The starting design is a 94-residue helical minibinder modelled against a methyltransferase from Nocardiopsaceae. Its second helix lays several arginines along a largely acidic surface of loops and helices, while its third helix and one histidine from the first add further contacts.

Target sequence: MAAIEADTEAIGFTMACEEPVGRLLRALAAAKPGGRLLELGTGTGAGTAWLLAGMDGQTTLDTLDHDPEALAVARRHHGGDPRVTIHEADGGSWLADRVGAPGYDLVFADTWPGKYTHRDEALSLVRRGGFYVVDDLDRQPEGAVPDDHRSAVDALVADLESRTGWAVLPLLGWSCGVLVLVRT

Starting binder sequence: HGLTPAEVHRLLTNSPRYQEAMNELRVLRRRADFYDRVLSERADREGETPEIKAAMAELREWRARERNALHAKHRPILEAHRSGDPDEMLRAIS

The two are predicted to dock like this:
């Protein structure tokens, strides 16, 4: 983790994954031995490292990002792990191409596609009993972030909490604000 | 009879100094994500013109400057956390 954070600093990226969320991801990954996991938004590979730390030798992880500079860092740290496949792809196109494909036991939606856009596609990829996880949901004070972003977060939370067929675990007052959905 | 490393880690991460640093980094991430989305939508509409490519490069430079400023502002608490050393962590929150 420290080496990933140092490389993230060197290319000017912000910290990608808060430690409490990382520990949650590790625990949820460990709950799916031999599973198939998906991360939307590889970034520099910090969330990837937490997921890998929870995975057994039979578990696989697909992770994707469109930013080649961030992916260069992620590949440096994770490219040798046979359990993970790192995709350079547009998230919306990637999700649209997967409609009807075999599902995942965990989907971590950490980019605009799969979280704010193409959400239905991302949710459709979660197997029964699987997890859909989003973070960065805490409501910021007026003026701290653009109003469009605040509105998008509010709409996301309202939508996810209303979904039938899902057991919703709201952790909105914890860390950066998290929702965990379990497909029933 | 002292604090365990896990207890010290919790004291640091629950401290006002650490939470302020994390909140400011969250705000920067959200602003950077917003600007990235705006530029991506323009690129979809107008193509990747030299002006849009220059704006993307400027966004990366802006993000780096802002992140470095936040790390400088919050250096004691952020460095203590990165160190993993309970004694450094306790000093940073005292």
């Amino acid at each position: 983790m420290a080496a990933i954070e140092a490389d993230t600093e060197a290319i000017g990226f912000t910290m990608a994954c808060e430690e409490p969320v990382g520990r949650l991801l590790r625990a949820l990954a460990a709950a799916k031995p031999g599973g198939r996991l998906l991360e939307l938004g590889t970034g520099t590979g910090a969330g990837t490292a937490w997921l890998l730390a929870g995975m057994d030798g039979q578990t696989t992880l697909d992770t994707l990002d469109h930013d080649p500079e961030a992916l260069a860092v992620a590949r440096r740290h994770h490219g040798g792990d046979p359990r993970v496949t790192i995709h350079e792809a547009d998230g919306g196109s990637w999700l649209a191409d997967r409609v009807g494909a075999p599902g995942y036991d965990l989907v971590f939606a950490d980019t605009w596609p799969g979280k704010y856009t193409h959400r239905d596609e991302a949710l459709s990829l979660v197997r029964r009993g699987g997890f859909y996880v989003v973070d960065d949901l805490d409501r910021q004070p007026e003026g701290a972030v653009p109003d469009d972003h605040r509105s998008a977060v509010d709409a996301l939370v309202a939508d996810l909490e209303s979904r039938t067929g899902w057991a919703v675990l709201p952790l909105l007052g914890w860390s950066c604000g998290v929702l965990v959905l379990v497909r029933t | 009879h002292g604090l365990t490393p896990a207890e010290v880690h919790r004291l640091l991460t629950n401290s006002p100094r650490y939470q302020e640093a994390m909140n400011e980094l969250r705000v920067l991430r959200r602003r950077a994500d917003f600007y990235d989305r705006v530029l991506s939508e323009r690129a979809d509409r107008e193509g990747e013109t030299p002006e849009i490519k220059a704006a993307m490069a400027e966004l990366r430079e802006w993000r780096a400057r802002e992140r470095n400023a936040l790390h400088a502002k919050h250096r004691p608490i952020l460095e203590a956390h990165r160190s993993g050393d309970p004694d450094e962590m306790l000093r940073a929150i005292s």

All structures and binding effects described here are computed predictions, not experimental results. Each step is compared with the reference, the best design so far, and its replacements carry forward only if it ranks higher. Target residues are marked as such; all others belong to the binder.

Problem 1. Arg26 forms a salt bridge with target Glu18 and rests against target Cys176, while Arg82 grazes target Glu5. What follows from p.Arg26Glu with p.Arg82Asn?

Solution. Predicted affinity decreases, and the variant cannot be placed reliably. Repulsion between Glu26 and target Glu18 is plausible, although this step does not separate the two replacements.

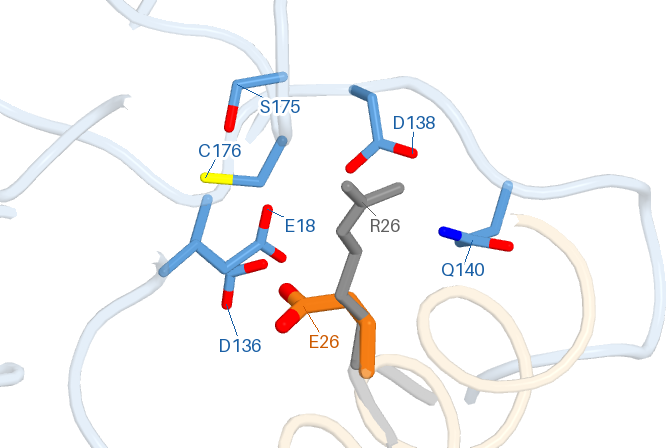
Replacement p.Arg26Glu is overlaid on the reference pose, with the old side chain gray, the new one orange, and target residues including Glu18 and Cys176 blue. Dashes in these pictures mark polar contacts in a single prediction; the description keeps to bonds found in a majority of the models.

Problem 2. Arg37, in the second helix, lies against target Trp112. How does p.Arg37Ser fare?

Solution. It is predicted to be neutral. Serine still touches the tryptophan, and hydrogen bonds appear from Asp36 to target His66 and from Arg67 to the backbone of target Glu9. A long, charged side chain seems unnecessary here.

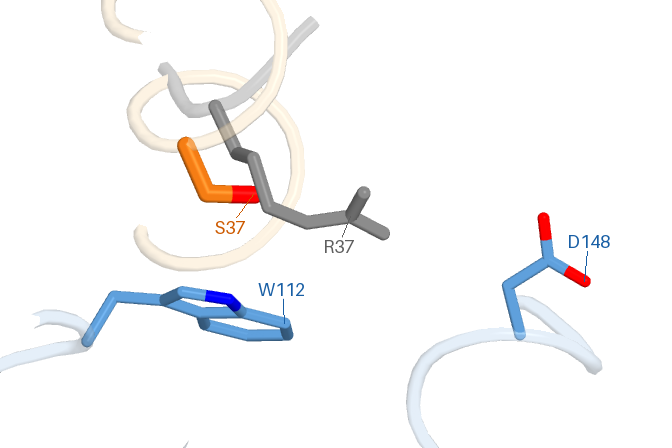
Replacement p.Arg37Ser is shown beside target Trp112 and Asp148.

Problem 3. In the third helix, Arg67 pairs with target Glu9, touches target Thr14 and hydrogen-bonds to the backbone of target Phe13. What does p.Arg67Glu do?

Solution. The variant ranks lower and has no dependable pose. The new carboxylate probably sits uncomfortably near target Glu9.

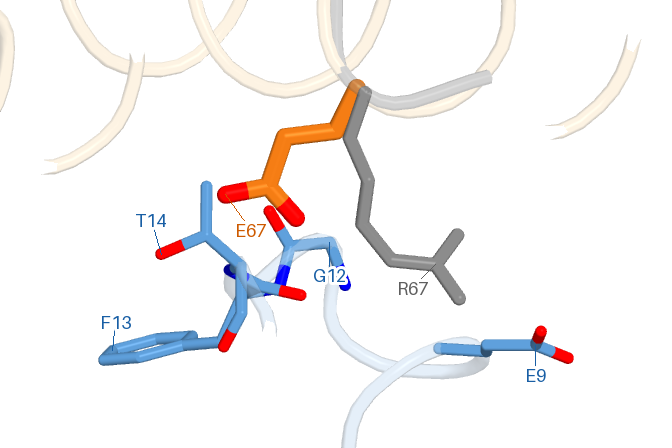
Replacement p.Arg67Glu is overlaid on the reference pose near target Glu9, Phe13 and Thr14.

Problem 4. Arg26 reaches from the second helix to target Glu18 and Cys176. What is the effect of p.Arg26Glu alone?

Solution. Predicted affinity is lower, and the binding geometry is uncertain. This charge reversal is enough to lower the ranking without p.Arg82Asn, likely because it turns a salt bridge into a repulsion.

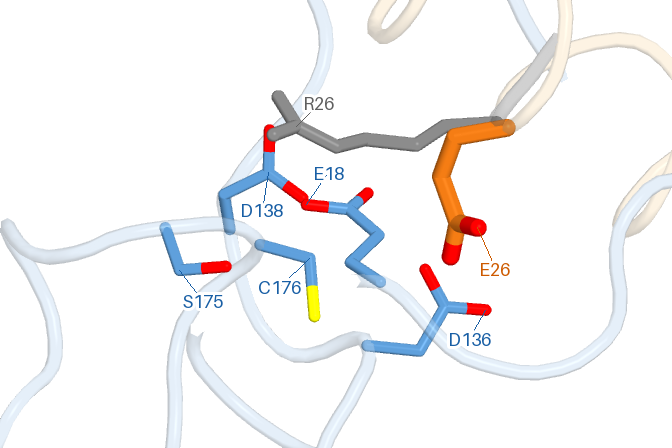
Replacement p.Arg26Glu is superimposed on the reference pose among target Glu18, Asp136, Asp138 and Cys176.

Problem 5. Arg29, in the second helix, makes a salt bridge with target Asp136. How does p.Arg29Lys compare?

Solution. It is predicted to be deleterious, with no trustworthy placement of the binder. Lysine keeps the charge, so this particular reference may depend on arginine's reach or broader hydrogen bonding.

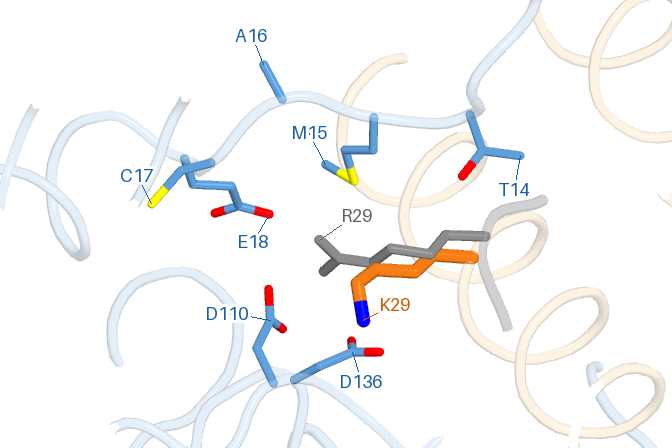
Replacement p.Arg29Lys appears with target Glu18, Asp110 and Asp136.

Problem 6. Arg63, in the third helix, leans on target Thr14. What happens with p.Arg63Thr?

Solution. Predicted affinity decreases. There is no reliable pose to inspect, but a short, branched threonine may fail to reach this target loop, and it generally suits helices less well.

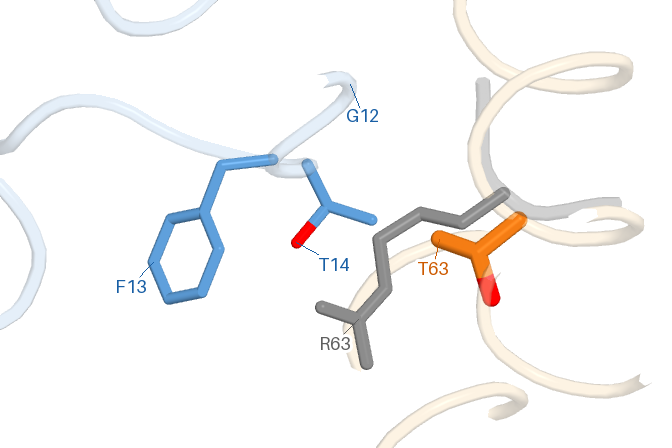
Replacement p.Arg63Thr is drawn with target Gly12, Phe13 and Thr14.

Problem 7. Neighbouring Ala64 just brushes target Gly12. Where does p.Ala64Glu rank?

Solution. It ranks lower, and its placement is unresolved. The slight original contact does not explain this; an added negative charge facing an acidic target is one possible cause.

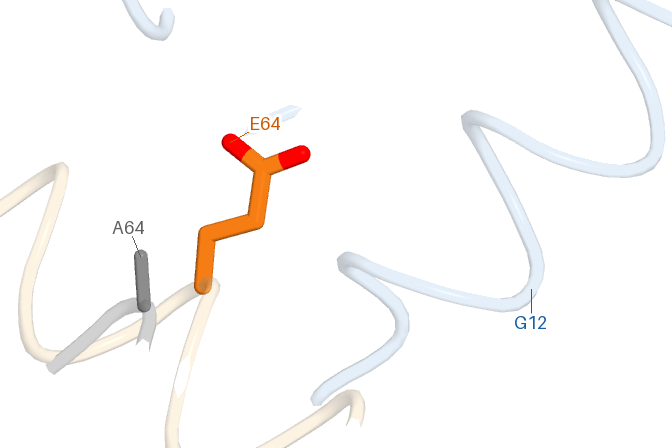
Replacement p.Ala64Glu is shown near target Gly12.

Problem 8. In the second helix, Arg37 contacts target Trp112, and Ser40 has no consistent partner. What results from p.Arg37His with p.Ser40Arg?

Solution. Predicted affinity increases greatly, and this variant becomes the reference. His37 rests on target Trp112 and hydrogen-bonds to it, while Arg40 lies against target His66 and forms a salt bridge with target Asp90. Asp36 also bonds to target His66, as it does in the neutral step 2. Extending the interface to another acidic residue is a likely benefit, but neither replacement can be credited alone.

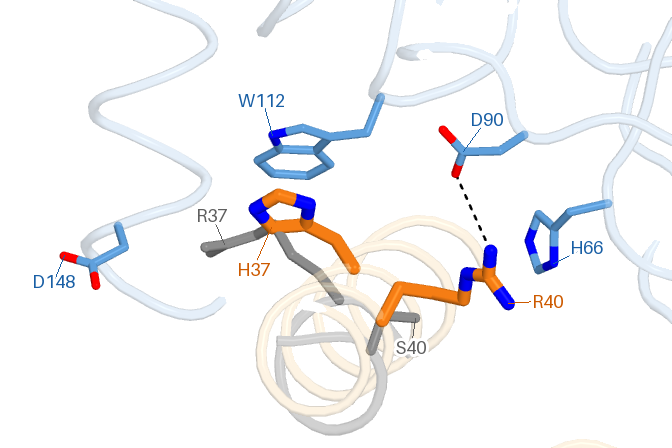
Replacements p.Arg37His and p.Ser40Arg appear with target His66, Asp90 and Trp112.

Problem 9. His71, in the third helix, makes marginal contact with target Glu9. What does p.His71Arg bring?

Solution. The ranking is essentially unchanged. Arginine settles against target Glu9 and forms a salt bridge, but the cost of desolvating and ordering these side chains may cancel the attraction.

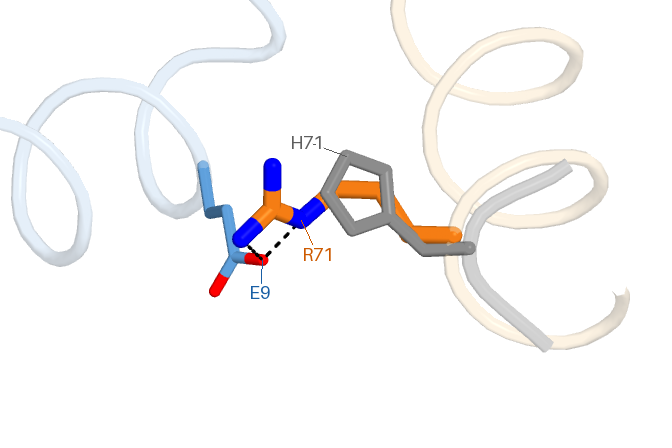
Replacement p.His71Arg is drawn beside target Glu9.

Problem 10. In the current reference, Leu28 of the second helix only skims target Thr14. How does p.Leu28Ser fare?

Solution. It is predicted to be neutral. Serine makes similarly faint contact, suggesting that leucine's hydrophobic bulk contributes little here.

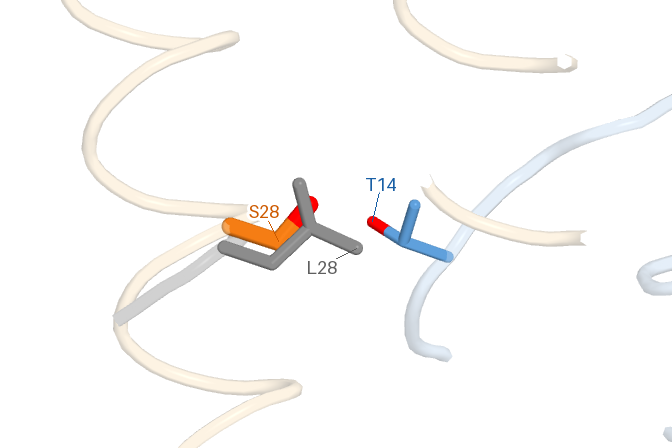
Replacement p.Leu28Ser is shown with target Thr14.

Problem 11. Arg29 pairs with target Glu18 and Asp136. Arg30 pairs with target Asp136 and Asp138, touches target Gln140 and His149, and bonds to the target backbone. What follows from p.Arg29Lys with p.Arg30Leu?

Solution. Predicted affinity stays about level. Lys29 bridges target Asp110 and Asp136, Leu30 fits against target Asp136, Gln140, Val145 and His149, and Arg26 switches from target Asp138 to Asp136. Nonpolar packing and rearranged charge pairs may offset the lost salt bridges.

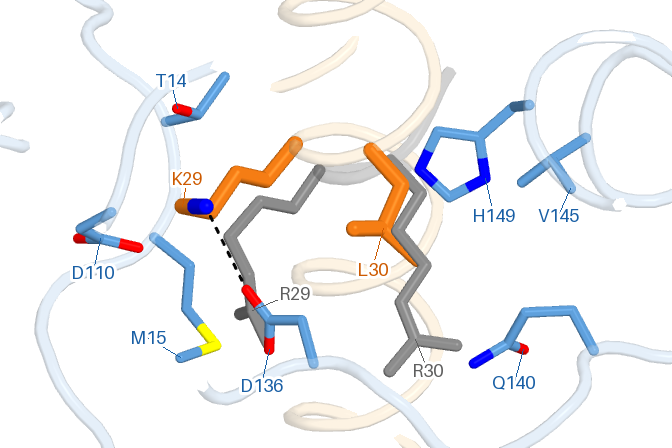
Replacements p.Arg29Lys and p.Arg30Leu appear among target Asp110, Asp136, Gln140, Val145 and His149.

Problem 12. Phe34, in the second helix, sits among target Trp112, Pro146, Asp148 and His149. What is the effect of p.Phe34Asn?

Solution. Predicted affinity is far lower. Asparagine retains only target Pro146 and His149, while Arg26 and Arg29 lose salt bridges to target Asp138 and Glu18, respectively. The aromatic ring probably fills a space between the target's rings that a small polar amide cannot.

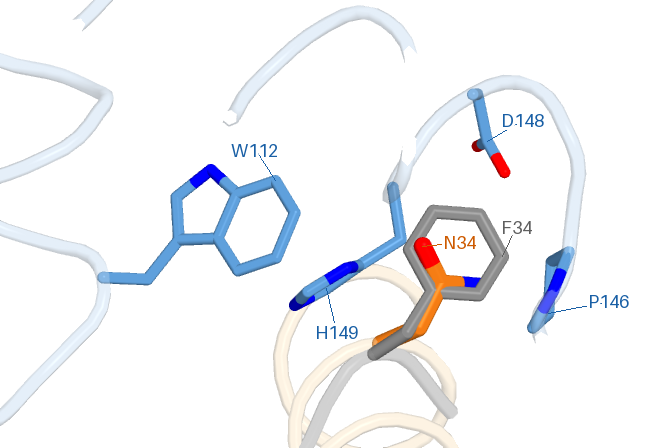
Replacement p.Phe34Asn is drawn with target Trp112, Pro146, Asp148 and His149.

Problem 13. Along the third helix, Ala64 now rests on target Gly12, and His81 hydrogen-bonds to target Glu19. Where does p.Ala64His with p.His81Arg rank?

Solution. The pair ranks about even with the reference. His64 contacts target Ile11 and Gly12 and bonds to the isoleucine's backbone, whereas Arg81 scarcely reaches target Glu19. Arg29 trades target Glu18 and Asp136 for Asp110. Gains and losses may balance, and the room for histidine argues against size alone explaining step 7.

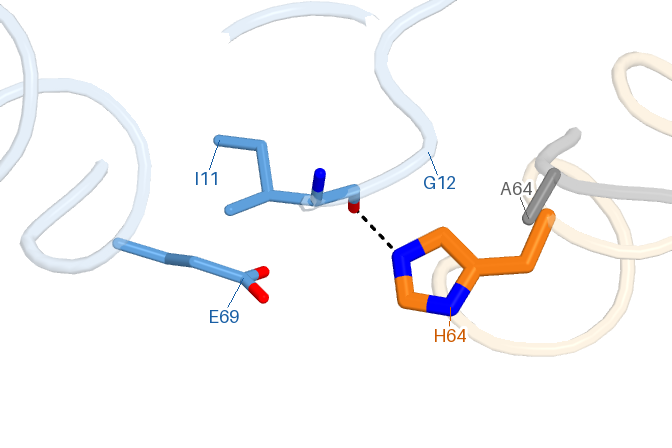
Replacement p.Ala64His is shown near target Ile11, Gly12 and Glu69.

Problem 14. Arg26 forms salt bridges with target Glu18 and Asp138, Arg30 does so with target Asp136 and Asp138, and both bond to the target backbone. What happens with p.Arg26Tyr and p.Arg30Met?

Solution. Together they are predicted to be strongly deleterious, and no convincing pose emerges. Removing both positive charges likely leaves the acidic patch poorly matched. Step 11 tolerates leucine at position 30, which casts suspicion on the loss of Arg26 without isolating it.

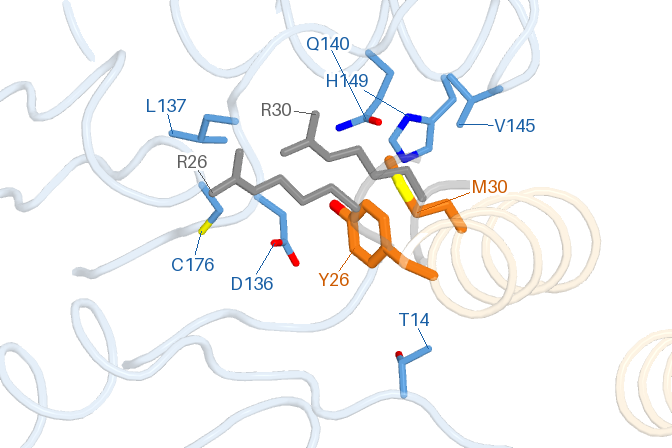
Replacements p.Arg26Tyr and p.Arg30Met appear with target Asp136, Gln140, His149 and Cys176.

Problem 15. Arg67 now lies against target Glu9 and Thr14 and bonds to the backbone of target Glu9 and Phe13. What does p.Arg67Asn do?

Solution. Predicted affinity is higher, so Asn67 joins His37 and Arg40 in the reference. Asparagine only lightly touches target Glu9 and the target loop from Gly12 to Met15. Arg63 gains contact with target Thr14, and Arg30 loses its bond to the backbone of target Asp138. These contacts do not readily explain the gain. A compact, uncharged residue may let the helix settle without the repulsion suspected for glutamate.

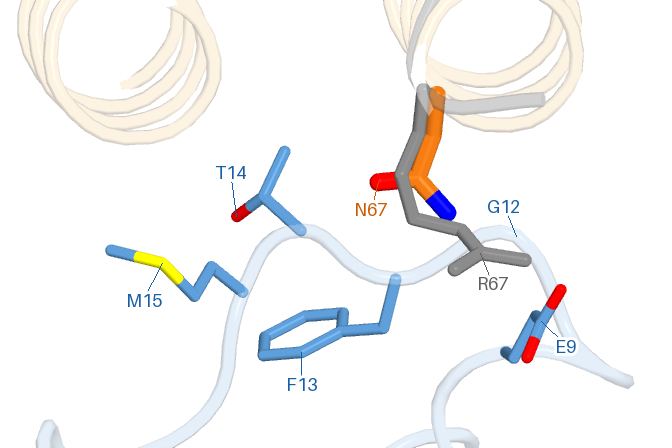
Replacement p.Arg67Asn is drawn beside target Glu9, Gly12, Phe13, Thr14 and Met15.

Problem 16. In this reference, Arg29 bridges target Glu18 and Asp136. How does p.Arg29Lys compare here?

Solution. It is predicted to be neutral. Lysine pairs with target Asp110 and Asp136 and touches target Thr14. The contrast with step 5 suggests that an interface with more support elsewhere can accommodate the same replacement.

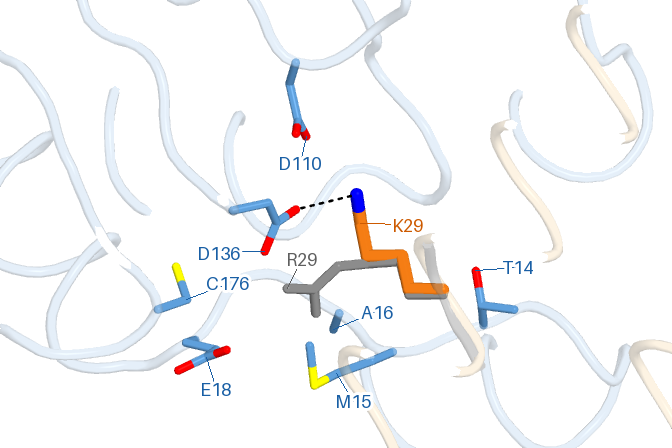
Replacement p.Arg29Lys is shown among target Thr14, Glu18, Asp110 and Asp136.

Problem 17. Arg30 pairs with target Asp136 and Asp138 and lies along target Gln140, Val145 and His149, while Tyr35, on the same helix, grazes target Pro146. What results from p.Arg30Gln with p.Tyr35His?

Solution. Predicted affinity hardly moves. Gln30 hydrogen-bonds to target His149 and the backbone of target Asp136, and His35 remains peripheral. Val27 and Arg29 gain packing, while Arg31 and Arg40 lose hydrogen bonds. Once again, other contacts appear able to stand in for the charge at position 30.

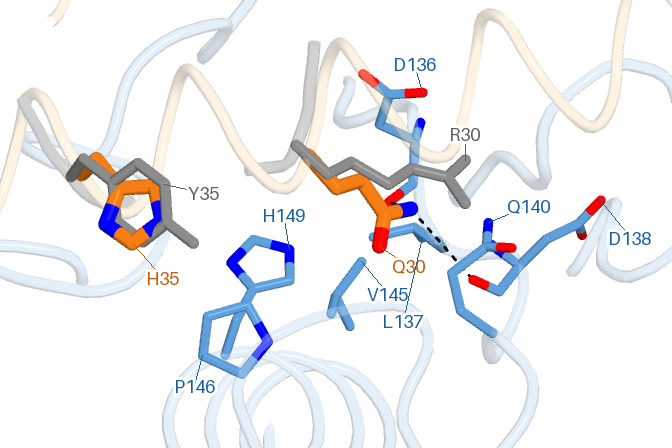
Replacements p.Arg30Gln and p.Tyr35His appear with target Asp136, Gln140, Pro146 and His149.

Problem 18. In the second helix, Met22 contacts target Met15, and His37 rests on target Trp112. Where does p.Met22Tyr with p.His37Ile rank?

Solution. It ranks far lower, with no reliable binding arrangement. Tyrosine might crowd target Met15, or branched isoleucine might fit poorly beside target Trp112, where arginine, serine and histidine are all accommodated. The two effects cannot be separated.

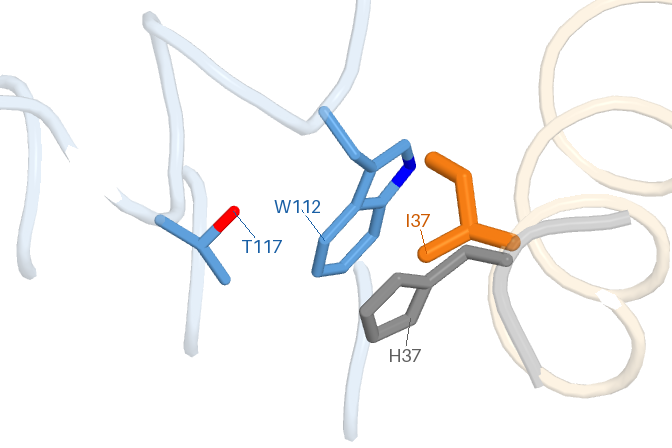
Replacement p.His37Ile is overlaid on the reference pose near target Trp112 and Thr117.

The best design overall is the reference from step 15, carrying p.Arg37His, p.Ser40Arg and p.Arg67Asn. It ranks far higher than the start, and its interface is modelled with confidence.

Final binder sequence: HGLTPAEVHRLLTNSPRYQEAMNELRVLRRRADFYDHVLRERADREGETPEIKAAMAELREWRARENNALHAKHRPILEAHRSGDPDEMLRAIS

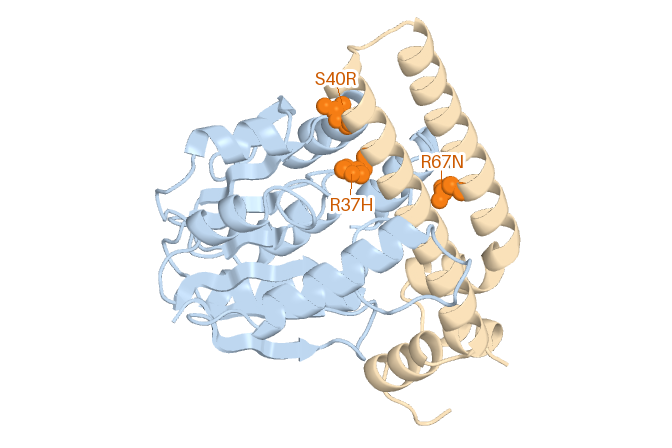
The whole final complex is shown with the target pale blue, the binder pale orange, and side chains that differ from the start as orange spheres.

Against this target, the predictions favor a second helix that combines positive charge with aromatic packing. They favor arginine at position 26 facing target Glu18, and phenylalanine at 34 among target Trp112, Pro146 and His149. His37 and Arg40, taken together, engage target Trp112, His66 and Asp90. Position 29 suits a positive residue near target Asp136, with arginine the safer choice across backgrounds, while position 30 accepts leucine or glutamine in the combinations tried. On the third helix, arginine is preferred to threonine at 63, and a small, uncharged asparagine is favored at 67.

The predictions disfavor glutamate at 26, 64 or 67, a small polar residue at 34, Tyr26 together with Met30, and Tyr22 together with Ile37. Positions 28 and 71 appear permissive, and an extra salt bridge at 71 does not by itself raise predicted affinity.